The target was a SpoVT-AbrB domain-containing protein from Bacillota.

Target sequence: MKKNGKYAWTATVGEKGQIVIPKQARNLFQIKPGDTLLLLGDEEKGIAIPPKGAFATLFEKAFEEGEG

Starting minibinder, 78 residues: SEEEHARNLRELFRRARSELRRAARSRDRGEKRRHLDNALAVLVAAAVTVRHVSGRRGRRFYREIMRLYRRYKREMAR

Computed backbone of the complex, before any changes:
Amino acid sequence: MKKNGKYAWTATVGEKGQIVIPKQARNLFQIKPGDTLLLLGDEEKGIAIPPKGAFATLFEKAFEEGEG
Amino acid sequence: SEEEHARNLRELFRRARSELRRAARSRDRGEKRRHLDNALAVLVAAAVTVRHVSGRRGRRFYREIMRLYRRYKREMAR
């Protein structure tokens, strides 16, 4: 039986609006210097950072729905 | 405001073009992949943002996103 890992971290926002992604999170999600992260905002749900593997699907869904 | 979204889109386009150019010039597979991933993240942001721009301008932005996405796919295939 695979254990589906869920994690929680905190990050303090600096005076310039920056946050530090904890090292454990960077290692787990393979976040490297130079990476561009996608921040998806929803006024009611907050900010999510999807994994790189989701980018292609997110793009296609955004365009397919827009083409309607 | 729609003007703010349009400005944001132009910045995203500049960013995507830069990443695609760097990907095309990369000699290292890892470096090329990073730039392509960056470009795609920017293009997702653009695809979301363009929904807030209507009319002919929105359609022109939509076409530019498609053009950049096709360029991304070509670089991925090389």

All structures and effects on binding are a prediction model's estimates, presumably reasonable, and none was measured.

In round 1, the binder mutations A45K and Y62I ranked about the same as the starting design, which remained the baseline. Y62, on binder helix 3, had rested against target F63 and E67 and hydrogen-bonded to E67; isoleucine kept only the contact with F63. On helix 2, A45 had grazed target L38, and lysine found no stable partner. Nearby, binder L40 gained contact with target F59 and binder A41 with target T36 and L38, while binder V44 lost target F55. These gains and losses may have offset one another.

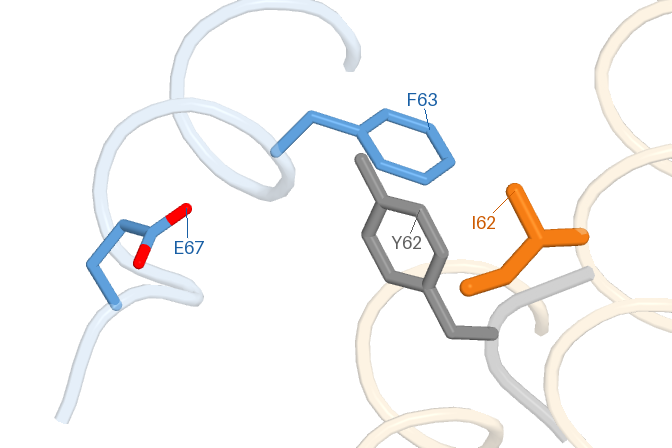
Binder mutation Y62I, with the old side chain in gray, the new one in orange, and target F63 and E67 in blue. Throughout, dashed lines are the polar contacts of just the one model drawn; the text counts only contacts that most of the models share.

Round 2 tested R34S on helix 2, and the ranking was essentially unchanged. The arginine had leaned on G34 in a target loop, whereas the short serine made no lasting contact; binder A41 picked up target T36. The arginine therefore seemed to contribute little, although it stayed in the baseline.

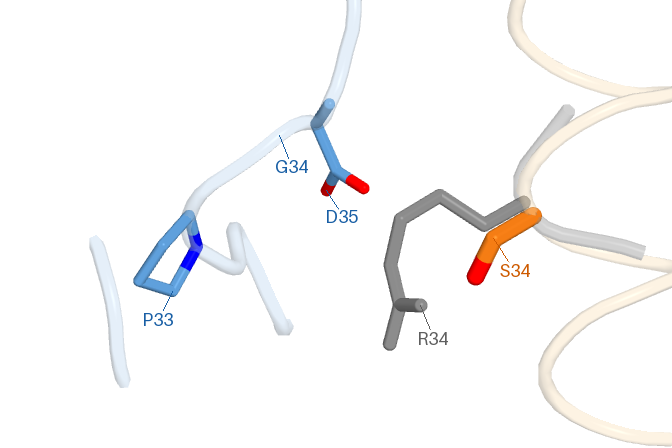
Binder mutation R34S beside target P33, G34 and D35.

The helix 2 pair N38L and A41V, in round 3, ranked far worse and was discarded. Binder N38 had lain against target D35 and T36, hydrogen-bonding to the backbone of G34 and T36 and to the T36 side chain. Binder A41 had touched target F55. The mutant could not be placed reliably on the target. A leucine side chain cannot form those hydrogen bonds, and valine needs more room than alanine, so either mutation could have been responsible.

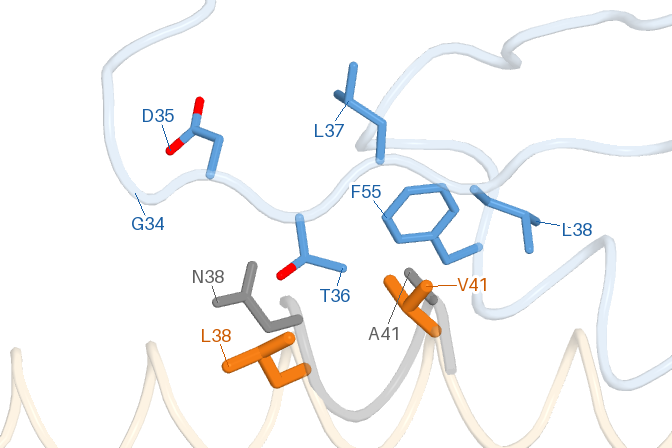
Binder mutations N38L and A41V with target G34, D35, T36, L38 and F55.

Round 4 combined L40D with A41M, which the calculation strongly disfavored. In the baseline, binder L40 covered target F55 and A56, and binder A41 also met F55. No dependable complex emerged for the mutant. A charge against this nonpolar surface and crowding by the longer methionine were both plausible causes, but the round did not separate them.

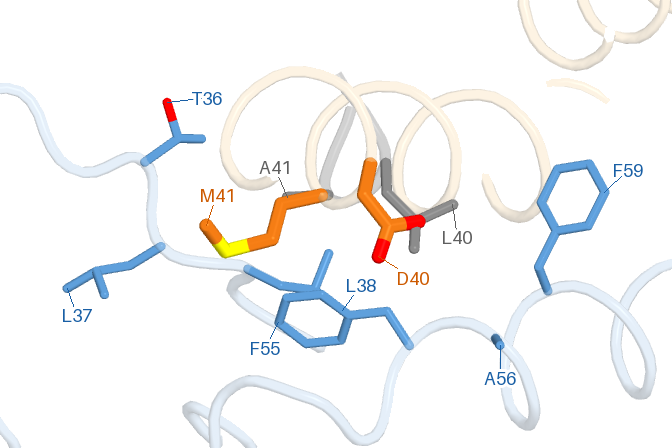
Binder mutations L40D and A41M with target T36, L38, F55, A56 and F59.

With N38H in round 5, the design ranked worse. Its position on the target was uncertain, so no new contacts could be assigned. Histidine can donate and accept hydrogen bonds, but its ring probably could not reproduce the fit of the asparagine amide against target G34 and T36.

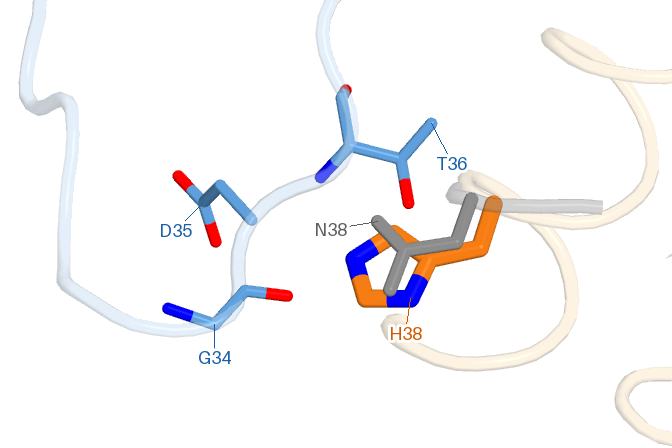
Binder mutation N38H beside target G34, D35 and T36.

In round 6, R51K on helix 2 left the ranking about level and was not retained. Like arginine, lysine touched target A62, hydrogen-bonded to its backbone and formed a salt bridge with target E65. It also lay against E65, while binder R34 lost contact with target G34. Either long, positively charged side chain appeared adequate here.

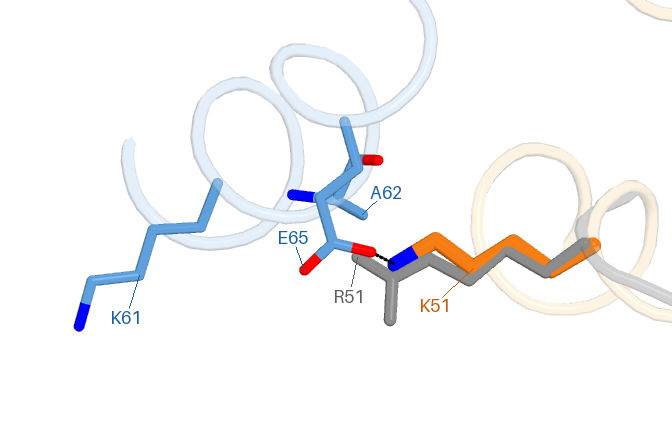
Binder mutation R51K with target K61, A62 and E65.

Round 7 introduced R34Q, and the modelled interface improved, making this design the baseline. Glutamine preserved the arginine's contact with target G34 and added hydrogen bonds to the backbone of target P33 and to target D35. Because serine had removed the same positive charge without benefit, the gain most likely came from an amide with enough reach to bond to the loop.

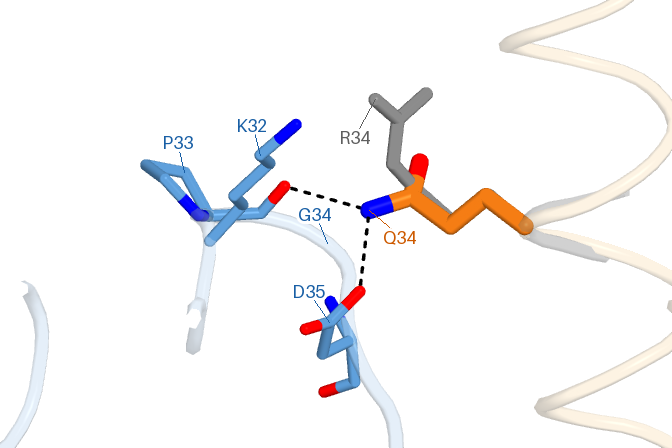
Binder mutation R34Q with target K32, P33, G34 and D35.

A47Y and Y69F, made together in round 8, gave a design predicted to bind much more weakly. A47 on helix 2 had nestled among target F59, A62 and F63, but tyrosine reached only F59. On helix 3, phenylalanine at position 69 kept the contact with target F59 and added target E60. Binder L40 and A41 both lost target F55, and binder V44 lost target L58. This pattern suggested that a bulky residue at position 47 pushed helix 2 away, although neither mutation was tested alone.

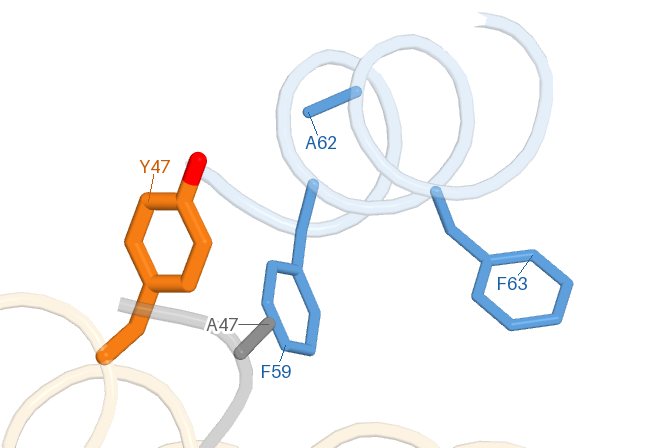
Binder mutation A47Y with target F59, A62 and F63.

Y69H, in round 9, was neither favored nor disfavored, and the baseline kept its tyrosine. Histidine sat against target F59 as the tyrosine had, which suggested that a smaller, more polar ring could supply this contact.

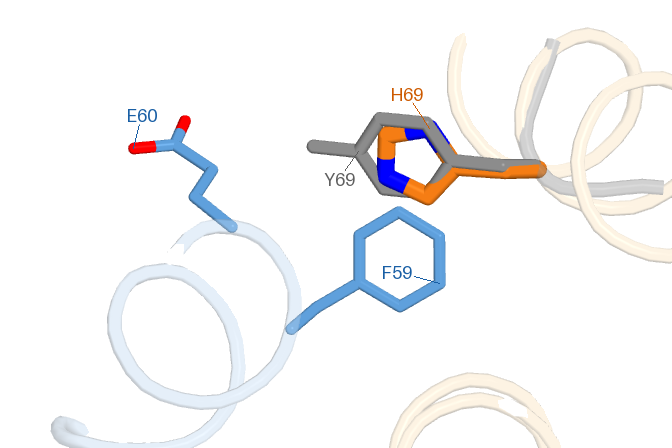
Binder mutation Y69H beside target F59 and E60.

Round 10 made L43M on helix 2, with no appreciable change in rank. Leucine and methionine each contacted target F59, as might be expected of nonpolar side chains of similar size next to an aromatic ring. The leucine was kept.

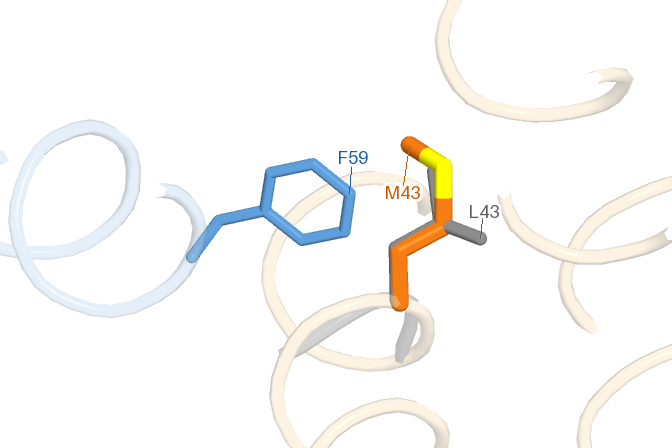
Binder mutation L43M beside target F59.

When A41Y was introduced in round 11, the modelled interface deteriorated sharply. The alanine methyl group had sat against target F55, and with tyrosine the binder had no credible docked position. The likely explanation was a lack of space for a large ring. This agreed with the paired mutations of rounds 3 and 4, both of which had also enlarged binder residue 41.

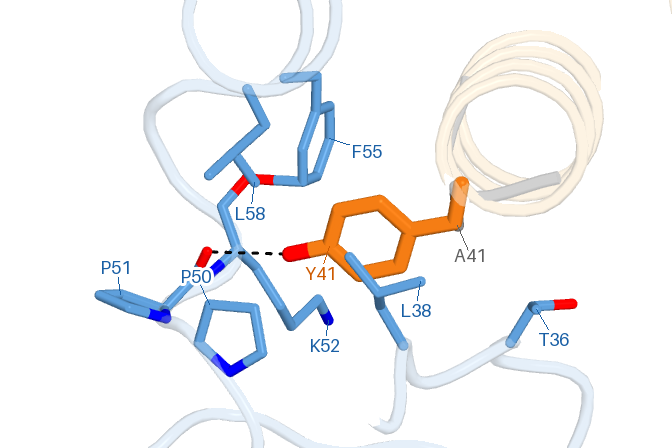
Binder mutation A41Y with target T36, L38, P50, P51, K52, F55 and L58.

In round 12, I65W on helix 3 ranked far worse. The isoleucine had bridged target F59 and F63, whereas the tryptophan complex was too uncertain to interpret. Tryptophan is also hydrophobic, so its size and shape were the more probable obstacles to fitting against these phenylalanines.

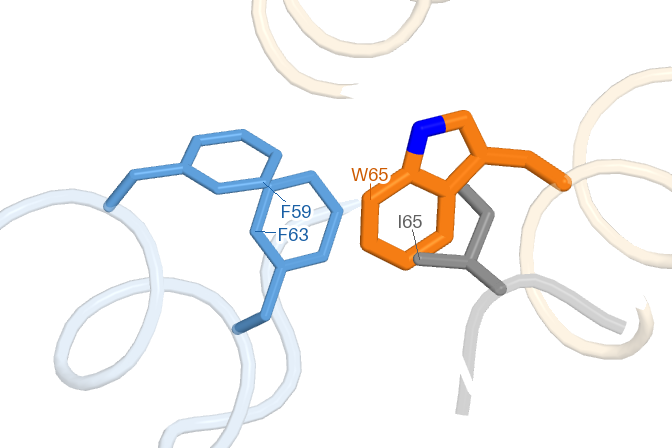
Binder mutation I65W with target F59 and F63.

The helix 2 mutation V48M, in round 13, ranked on a par with the baseline and was not adopted. Valine had only brushed target A62, and the longer methionine extended to target L40. Reaching this additional nonpolar residue brought no evident predicted benefit.

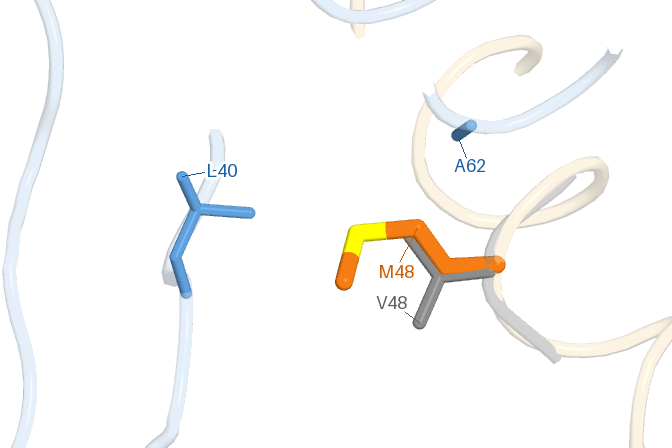
Binder mutation V48M with target L40 and A62.

Round 14 tested N38D, which was disfavored by the calculation. Aspartate still touched and hydrogen-bonded to target T36, but lost the bonds to the backbone of target G34 and T36 and the contact with target D35. Binder Q34 also let go of target P33, G34 and D35. A hydrogen bond from binder R15 to target T36 and a contact between binder D37 and target K52 appeared without making up the difference. Aspartate has nearly the shape of asparagine, so the loss probably reflected the missing amide donor, perhaps with repulsion from target D35.

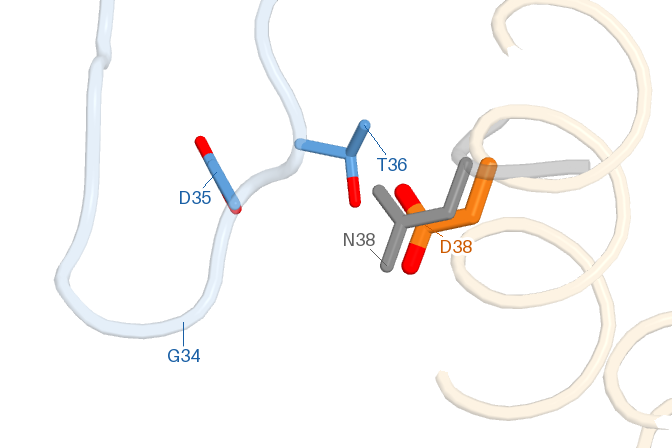
Binder mutation N38D beside target G34, D35 and T36.

N38K followed in round 15 and was predicted to bind far more weakly. No trustworthy arrangement of the complex was obtained. Lysine might have been expected to complement target D35, but its long, flexible chain was presumably a poor substitute for a compact amide bonded to the loop backbone. The baseline kept N38.

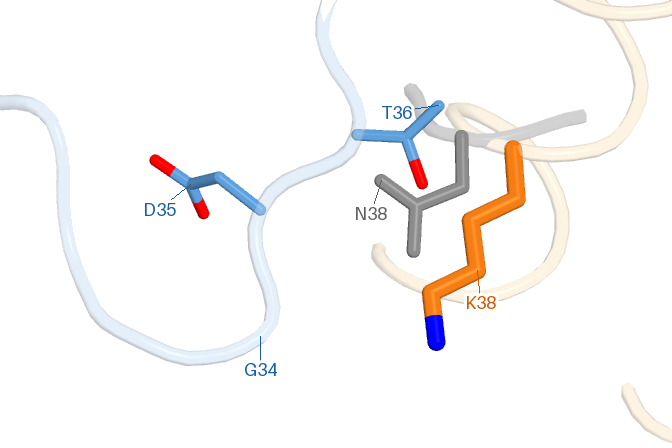
Binder mutation N38K beside target G34, D35 and T36.

In round 16, Y62R ranked better and joined R34Q in the baseline. Tyrosine had contacted target F63 and E67, whereas arginine showed a steady contact only with F63, so the contacts did not explain the gain. Attraction between the new positive charge and target E67 was one possibility, consistent with the lack of improvement when uncharged isoleucine was tried alongside A45K.

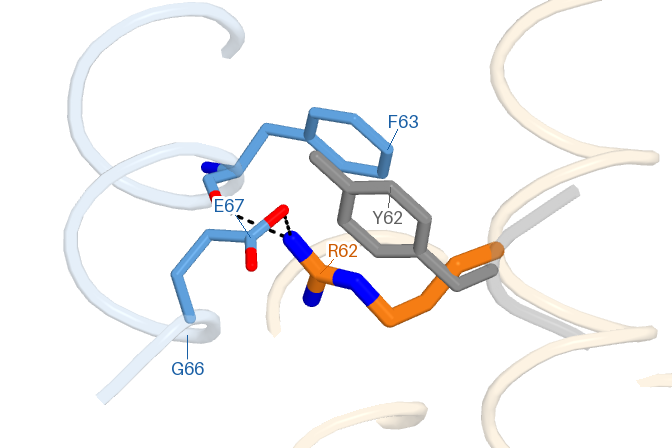
Binder mutation Y62R with target F63, G66 and E67.

Round 17 paired M66A with Y69H on helix 3; the design was predicted to bind more tightly, and both mutations were kept. Alanine retained the methionine's contact with target F63, and histidine retained the tyrosine's contact with target F59, leaving no obvious cause for the improvement. Y69H alone had been neutral in round 9, which hinted that a smaller residue at position 66 eased the fit around F63. That comparison preceded Y62R, however, and M66A was never tested alone, so the gain could be assigned only to the pair.

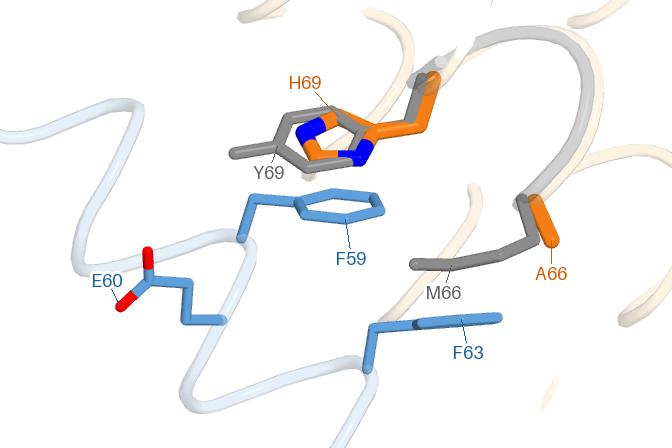
Binder mutations M66A and Y69H with target F59, E60 and F63.

The best design overall carried R34Q, Y62R, M66A and Y69H. It ranked far better than the starting design, and its interface was predicted with confidence.

Final sequence: SEEEHARNLRELFRRARSELRRAARSRDRGEKRQHLDNALAVLVAAAVTVRHVSGRRGRRFRREIARLHRRYKREMAR

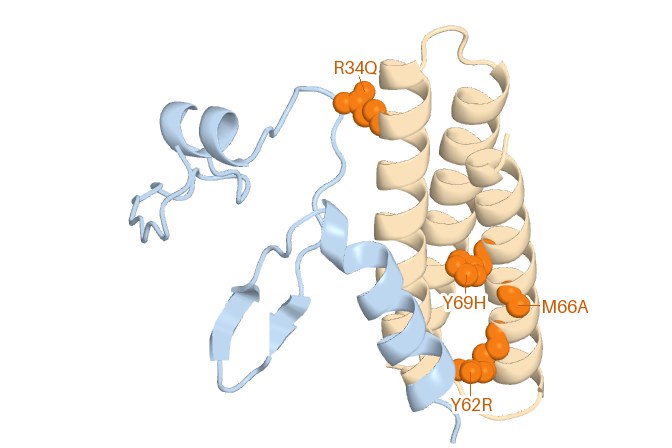
The final complex, with the target in pale blue, the binder in pale orange and the side chains that differ from the start as orange spheres.

Taken together, the predictions favored a binder that met the target loop from P33 to T36 with neutral amides. Binder Q34 and N38 both hydrogen-bonded to its backbone and side chains. Glutamine ranked above arginine at position 34, where serine made no difference. At position 38, histidine, aspartate and lysine were each disfavored, as was leucine in a pair.

Against the nonpolar helical surface formed by target F55, L58, F59, A62 and F63, the favored design used medium-sized aliphatic residues at binder L40, L43, V44 and I65, and alanine at positions 41, 47 and 66. V44 was central to this patch but was never varied. Methionine was tolerated without benefit at positions 43 and 48, and either tyrosine or histidine served at position 69.

Near the target's acidic C-terminal end, the predictions were consistent with long, positively charged side chains. Arginine and lysine ranked alike at binder position 51, and arginine was favored at position 62. In the final model, R62 formed a salt bridge with target E67 and a hydrogen bond to the backbone of target F63, although neither had been evident when it was introduced.

The calculations argued most directly against replacing binder N38 or placing large aromatic residues at positions 41 and 65. On the less certain evidence of paired mutations, they also disfavored a negative charge at position 40, valine or methionine at position 41, and a bulky ring at position 47.